# Designing a minibinder for a ChlI/MoxR AAA lid domain

The target is the ChlI/MoxR AAA lid domain-containing protein from Pseudanabaena sp. ABRG5-3.

Target sequence, possibly a single domain of the protein: MKLPDAVVESCVKLTKEFQVQGNRGDYVMALAARAYAALHGEKQVTHDHVRSVAAMALQHRVPKASQDNEVNWTNADSEKVASVLGLEPV

Starting minibinder: SSHDEMVAGFEEALEELEREGDAELVDRFIMIPFMFANAAEEVGYHDLARKYRRVRRRAIRAFRRLQQ

Predicted complex (target, then binder):
Amino acid sequence: MKLPDAVVESCVKLTKEFQVQGNRGDYVMALAARAYAALHGEKQVTHDHVRSVAAMALQHRVPKASQDNEVNWTNADSEKVASVLGLEPV
Amino acid sequence: SSHDEMVAGFEEALEELEREGDAELVDRFIMIPFMFANAAEEVGYHDLARKYRRVRRRAIRAFRRLQQ
């Protein structure tokens, strides 16, 4: 299954928006979206697949000193992902 | 085989992260095969889940090496 350029570009945008360190986070997210599509029997990787893996791939992007027992992923984070991907809010 | 191609893709990505010494991304990478192993079990793909768990164990070992 091929990774569409638009999906890769969206992963780059998401890693920038969430200030992910390093330059491999977008590549790993794109691979996760592809594997998610395959697991569900889909033939094309879409922005919905990227949205589905976003929380797992993007959480804990802040310095560990600022981490606490709070929720790592919020509704606002999900809305931000949808906005970047051009998807309707869930 | 499509599932095997996905697992192989994660193995290759891990090798690249290791080679570049990107310990932070290797640490974050661990969550991904964990998630896919669980998802594979939910749909009854037990052999696939086992393969993803193996990738996770390999990622944990890679992270430990990069911390030394």
């Amino acid at each position: 299954m091929k990774l569409p350029d638009a999906v890769v570009e969206s992963c780059v945008k998401l890693t920038k928006e969430f200030q992910v360190q390093g330059n491999r986070g977008d590549y790993v997210m794109a691979l996760a979206a592809r594997a998610y599509a395959a697991l569900h029997g889909e033939k094309q990787v879409t922005h919905d697949h990227v949205r589905s893996v976003a929380a797992m791939a993007l959480q804990h992007r802040v310095p560990k000193a600022s981490q606490d027992n709070e929720v790592n992923w919020t509704n606002a984070d999900s809305e931000k992902v949808a906005s970047v991907l051009g998807l309707e809010p869930v | 085989s499509s599932h095997d191609e996905m697992v192989a893709g994660f193995e290759e990505a891990l090798e690249e992260l290791e080679r570049e010494g990107d310990a932070e991304l290797v640490d974050r990478f661990i969550m991904i095969p964990f998630m896919f192993a669980n998802a594979a079990e939910e749909v009854g793909y037990h052999d696939l889940a086992r393969k993803y768990r193996r990738v996770r164990r390999r990622a944990i070992r890679a992270f430990r090496r990069l911390q030394q």

All structures here are computed rather than measured, as is every verdict on whether a mutation strengthens, weakens or maintains binding.

## Helix 1 and the start of helix 2

Problem: What does R28K do in the binder's helix 2?

Solution: Predicted binding is reduced. R28 only grazes target V20, Q21 and H60, yet the lysine variant cannot be placed reliably. Both residues are positive, so arginine's reach or its broader hydrogen-bonding group may matter.

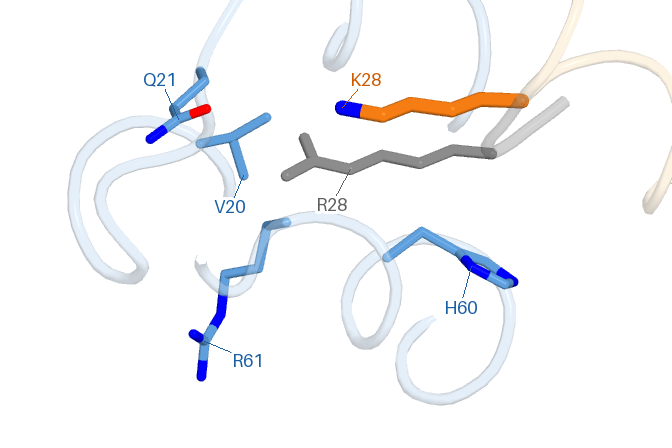
R28K near target V20, Q21, H60 and R61, with the old side chain gray, the new one orange and target residues blue. In every panel, a dashed line is a polar contact in that particular model; some don't hold up in repeat predictions, and the text doesn't count them.

Problem: How does F10V fare in helix 1?

Solution: It underperforms badly in silico. F10 rests against target L31, A32 and A35, and with valine no convincing complex emerges. Alanines leave room for a large ring, and valine is probably too short to fill it.

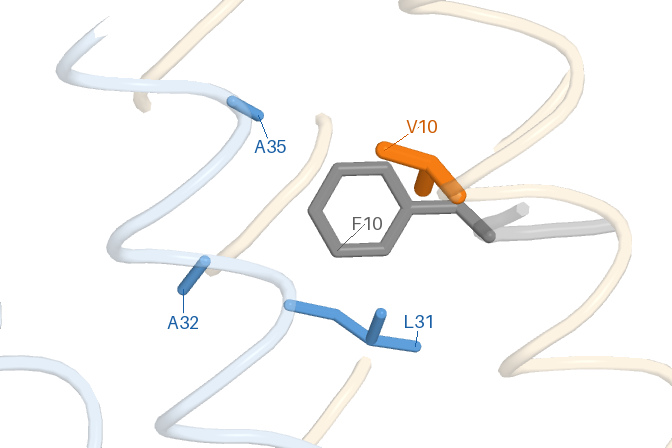
F10V with target L31, A32 and A35.

Problem: What follows from E20S, farther along helix 1?

Solution: This mutation is expected to hurt greatly. E20 forms a salt bridge with target R24, while the variant's position is uncertain. Short, neutral serine cannot supply that charge pairing, a likely reason for the loss.

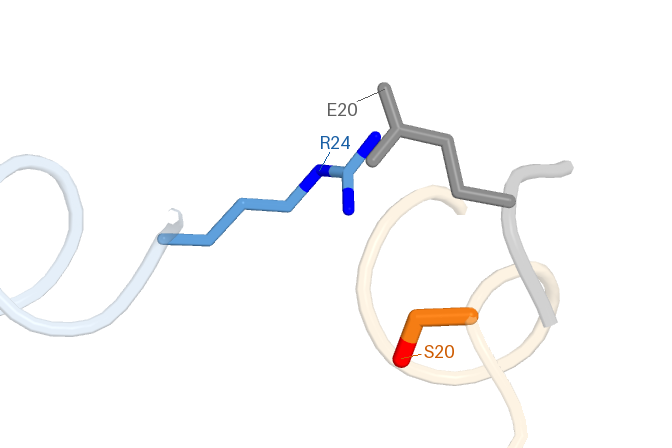
E20S beside target R24.

Problem: What is the effect of M6K, early in helix 1?

Solution: Predicted binding falls sharply. M6 lies against target R34, A35 and A38, and the variant has no dependable binding mode. Lysine would bring positive charge to a nonpolar patch beside an arginine, plausibly a poor match on both counts.

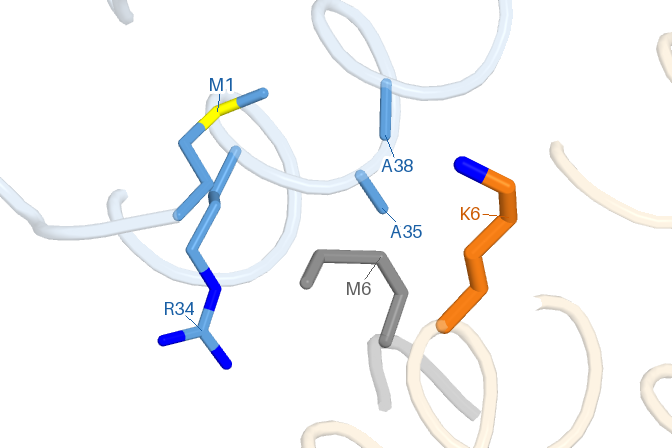
M6K overlaid on the parent's pose, with target M1, R34, A35 and A38.

Problem: Does H3T, near the binder's N-terminus, change anything?

Solution: It underperforms by a wide margin in silico, so the starting design remains the parent sequence. H3 leans on target L39, and the variant finds no clear placement. Threonine may be too short for that contact, and its branched side chain is less suited to helices.

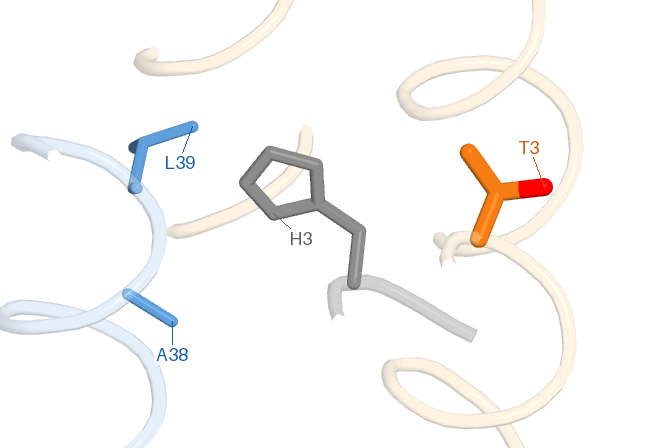
H3T superimposed on the parent's pose, near target A38 and L39.

## Facing the target from R24 to A32

Problem: What happens with L17A/E24G/F29N, spanning helices 1 and 2?

Solution: Predicted binding is improved, and this becomes the parent sequence. Binder position 17 gives up its packing against target R24, and position 29 its packing against target V28, while position 24 still skims target Q21. Binder L25 shifts from target G25 to V28, and binder I32 gains target A57. Smaller side chains may let the helices settle differently, but no single mutation can take the credit.

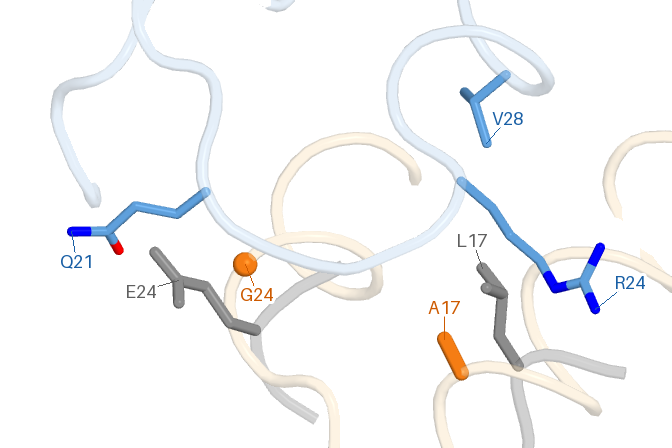
L17A and E24G with target Q21, R24 and V28.

Problem: How does I32L, in the middle of helix 2, compare?

Solution: Predicted binding is essentially unchanged, and isoleucine stays. I32 contacts target A57, whereas leucine also reaches A32 and M56, and binder M31 picks up target R61. The added contacts bring no clear benefit, suggesting that either medium-sized hydrophobic residue serves.

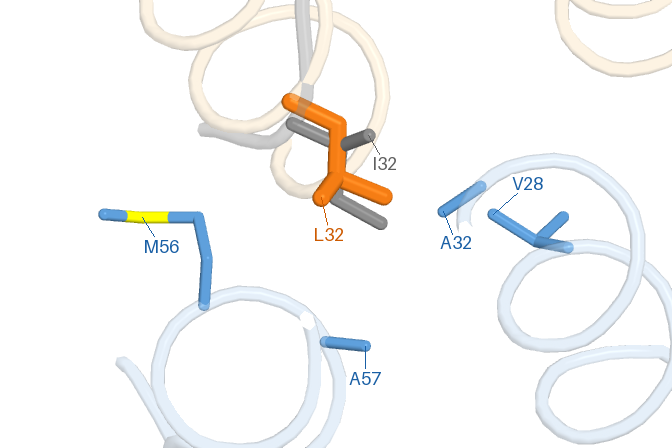
I32L among target V28, A32, M56 and A57.

Problem: What does shortening a helix 1 side chain with E16D do?

Solution: The variant ties with the parent sequence in silico and is not kept. Both acids make only glancing contact with target R24, so there seems little to gain or lose in this parent.

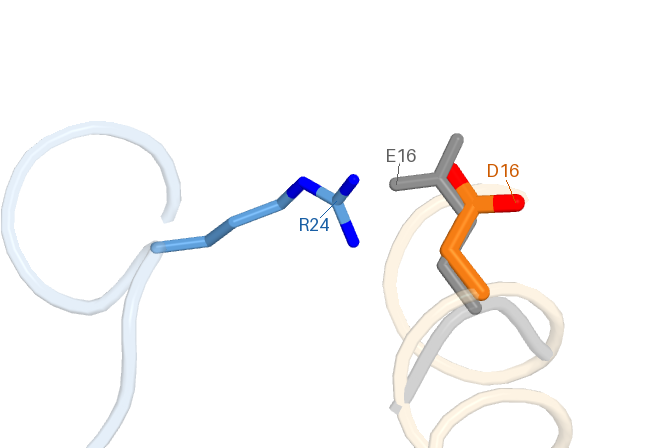
E16D next to target R24.

Problem: What comes of E20D/D22G/R56K, in helix 1, the following loop and helix 3?

Solution: The combination is expected to hurt severely. In this parent, E20 only brushes target R24, D22 lightly meets target G22 and N23, and R56 has no lasting contact. The variant cannot be docked with confidence. Such light contacts do not explain the loss, though a more flexible loop might contribute.

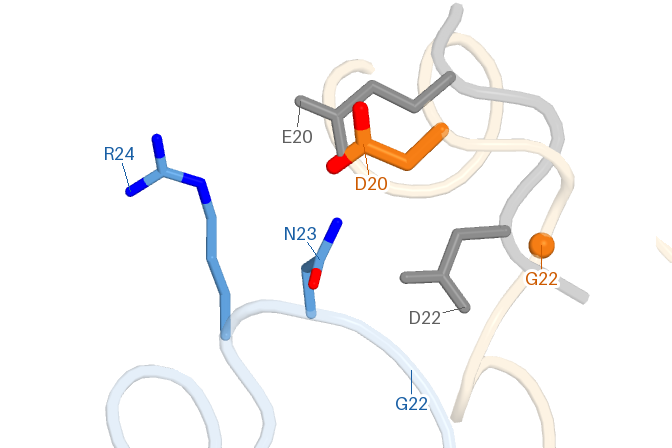
E20D and D22G laid onto the parent's pose, with target G22, N23 and R24.

Problem: How does an aromatic ring in helix 2, I32W, perform?

Solution: Predicted binding is greatly reduced. Tryptophan keeps target A57 and adds V28, A32 and V53. Binder H3 and M35 gain target L39 and H60, respectively, but binder M31 loses target M56. The bulky ring may disturb the surrounding fit even as it touches more of the target.

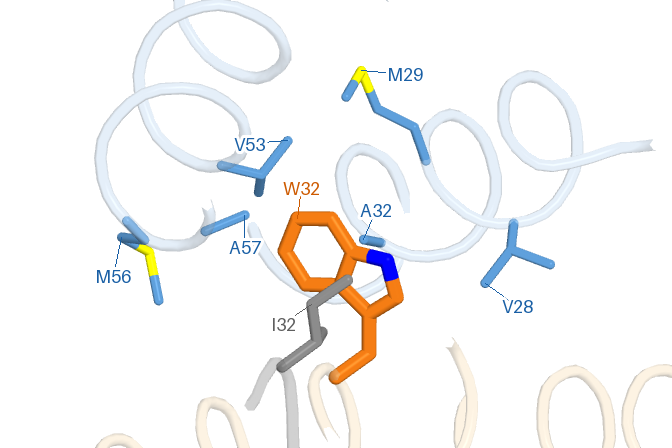
I32W among target V28, M29, A32, V53, M56 and A57.

Problem: What about N29M, also in helix 2?

Solution: It outperforms the parent sequence in silico and is carried forward. N29 has no stable partner, whereas methionine packs against target V28, as the original phenylalanine does. A flexible, nonpolar chain probably suits that valine better than a polar amide.

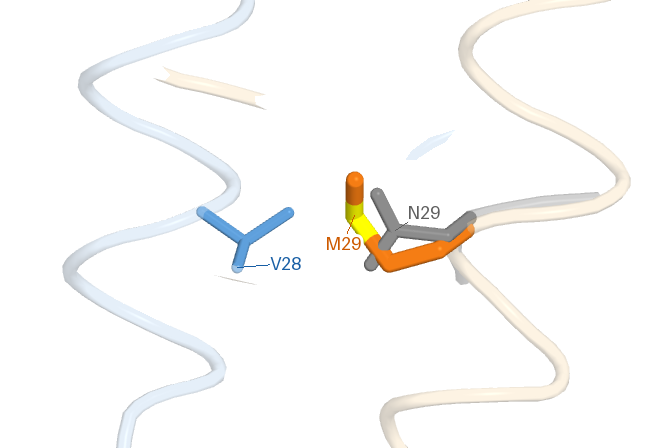
N29M beside target V28.

## Along helix 2

Problem: What does lengthening a binder side chain with D27E do?

Solution: Predicted binding holds about level, and D27 is retained. Aspartate packs against target R61 and forms a salt bridge with it, while glutamate makes no persistent contact. That bridge apparently adds little, as is common when water competes for the charges.

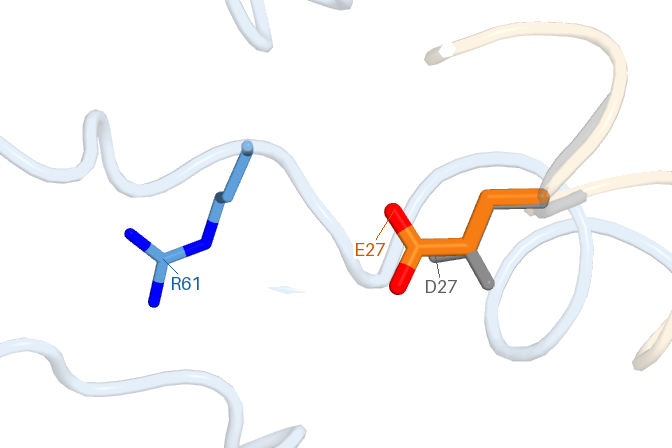
D27E with target R61.

Problem: How does the binder respond to I32R?

Solution: It underperforms heavily in silico. Isoleucine sits against target A57, but the arginine variant has no well-defined pose. Burying a long, charged residue here is probably costly. Together with leucine and tryptophan, this points to a site for moderately sized hydrophobic side chains.

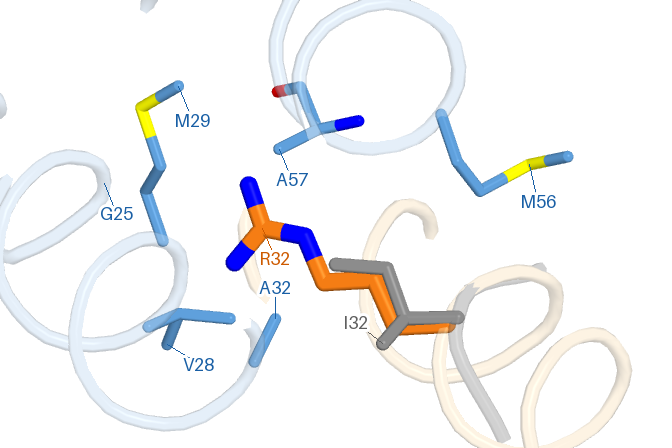
I32R overlaid on the parent's pose, with target G25, V28, M29, A32, M56 and A57.

Problem: What does A40L do toward the end of helix 2?

Solution: Predicted binding drops steeply. A40 just reaches target L39, and with leucine the complex becomes uncertain. There may be too little room, either against the target or between the binder's own helices.

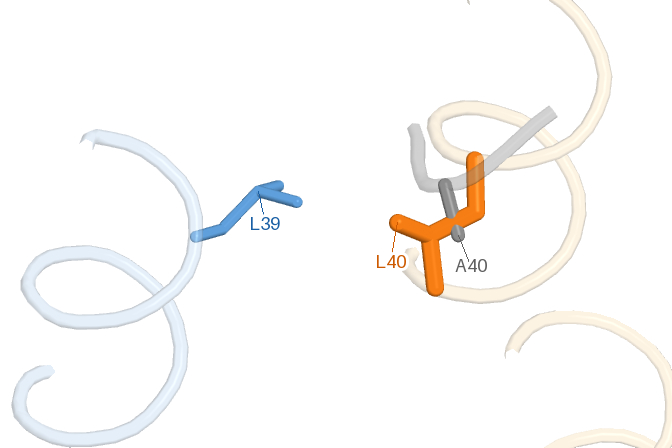
A40L near target L39.

Problem: How does F10Y/R28K/M31Q fare across helices 1 and 2?

Solution: It is expected to hurt substantially, and it yields no trustworthy pose. In the parent, F10 covers target L31, A32 and A35, and M31 contacts target M56 and R61. Binder R28 now rests on target V20 and hydrogen-bonds to the backbone of target A57 and Q59. R28K underperforms alone in the starting design, but added polarity at the other positions could also contribute.

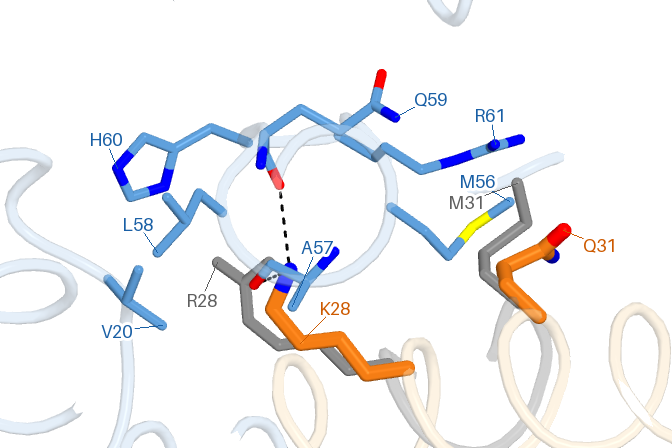
R28K and M31Q with target V20 and the stretch from M56 to R61.

Problem: What is the result of L25T, near the start of helix 2?

Solution: The mutation is expected to help, and it joins the parent sequence. L25 packs against target R24 and V28. Threonine lets go of V28, keeps R24 and hydrogen-bonds to the backbone of target N23 and R24, while binder A13 gains target Y27. A small hydroxyl-bearing residue seems well matched to this loop's available backbone groups.

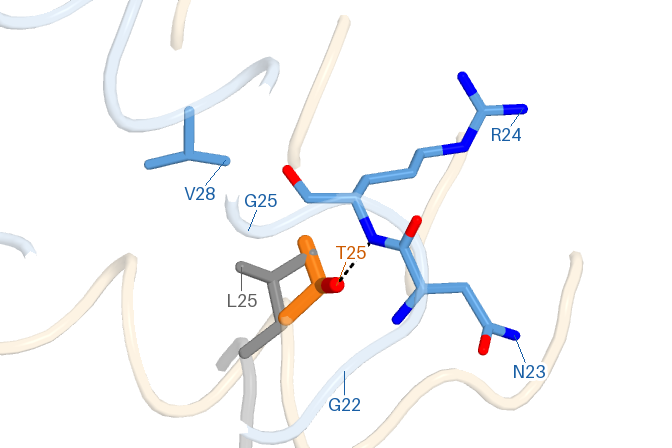
L25T with target G22, N23, R24, G25 and V28.

## Around target R34 to L39

Problem: What does E16D/F36K/L48N do, with a mutation in each helix?

Solution: Predicted binding is far weaker, with no reliable placement. In the parent, E16 now forms a salt bridge with target R24, F36 lies across target A32, A35 and Y36, and L48 grazes target L39. Putting lysine on the nonpolar patch is a plausible cause, but its effect is not isolated.

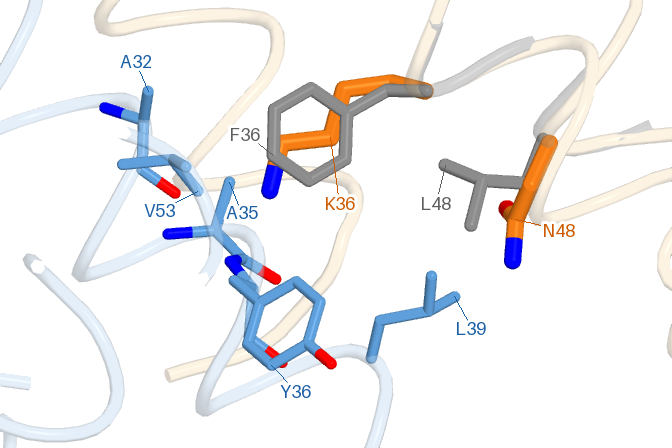
F36K and L48N laid onto the parent's pose, with target A32, A35, Y36, L39 and V53.

Problem: How do the larger side chains of E5W/E16F/A40R perform in helices 1 and 2?

Solution: They underperform markedly in silico. W5 turns light contact with target M1 and R34 into packing, and R40 does likewise at target L39. Binder I32 and A39 gain target M56 and L39, respectively. However, F16 forfeits the salt bridge to target R24, and binder Y45 loses target L39. Lost charge pairing or crowding at position 40 may outweigh the gains.

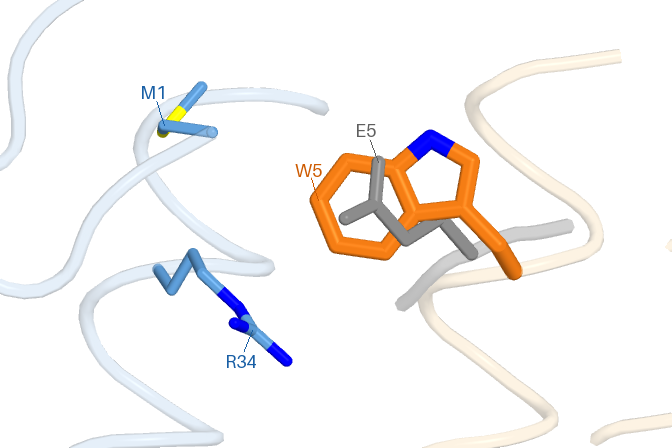
E5W beside target M1 and R34.

Problem: What happens with Y52K in helix 3?

Solution: Predicted binding is strongly reduced. Either residue only skims target A35, while binder I32 gains target A32 and binder M6 loses target R34. These shifts hardly explain so large an effect, and tyrosine may instead support the binder's own fold.

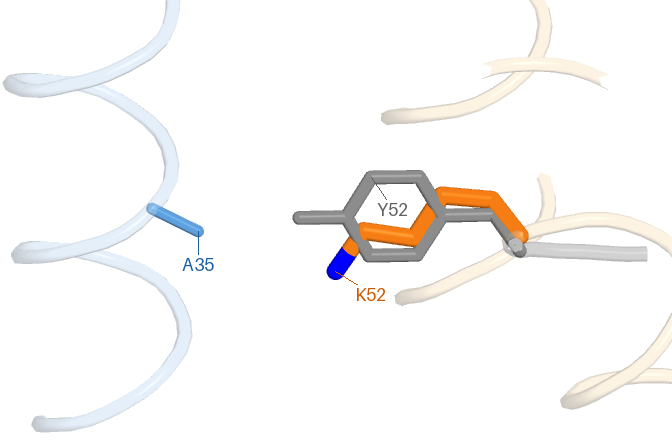
Y52K near target A35.

## The interface as a whole

The best design carries L17A/E24G/L25T/F29M relative to the start. It far outperforms the starting design in silico, and its interface is predicted with confidence.

Its sequence: SSHDEMVAGFEEALEEAEREGDAGTVDRMIMIPFMFANAAEEVGYHDLARKYRRVRRRAIRAFRRLQQ

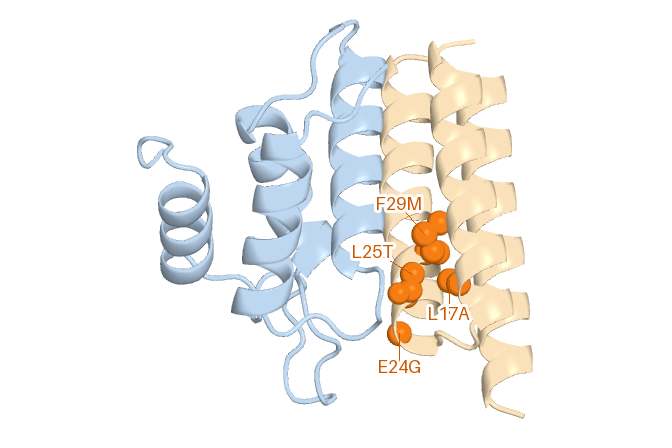
The final complex, with the target pale blue, the binder pale orange and the side chains that differ from the start as orange spheres.

The predictions favor a hydrophobic face against the target helix running from Y27 to L39. Binder F10 and F36 supply aromatic rings over target A32 and A35, flanked by binder M6, A13, M29 and Y45. Binder M31 and M35 cover target M56, and position 32 does best with isoleucine or leucine against target A57.

At the target's loops, the models favor polar partners. Binder E16 and E20 pair with target R24, while binder D22 and T25 hydrogen-bond to the nearby target backbone. Arginine at binder position 28 reaches the backbone of target A57 and Q59. The bridge from binder D27 to target R61 appears dispensable.

In the binder, the predictions argue against positive charge at positions 6, 32 and 52, tryptophan at 32, leucine at 40, and trimming H3, F10, E20 or R28. They reward side chains whose size and polarity match the local surface more consistently than they reward additional contacts.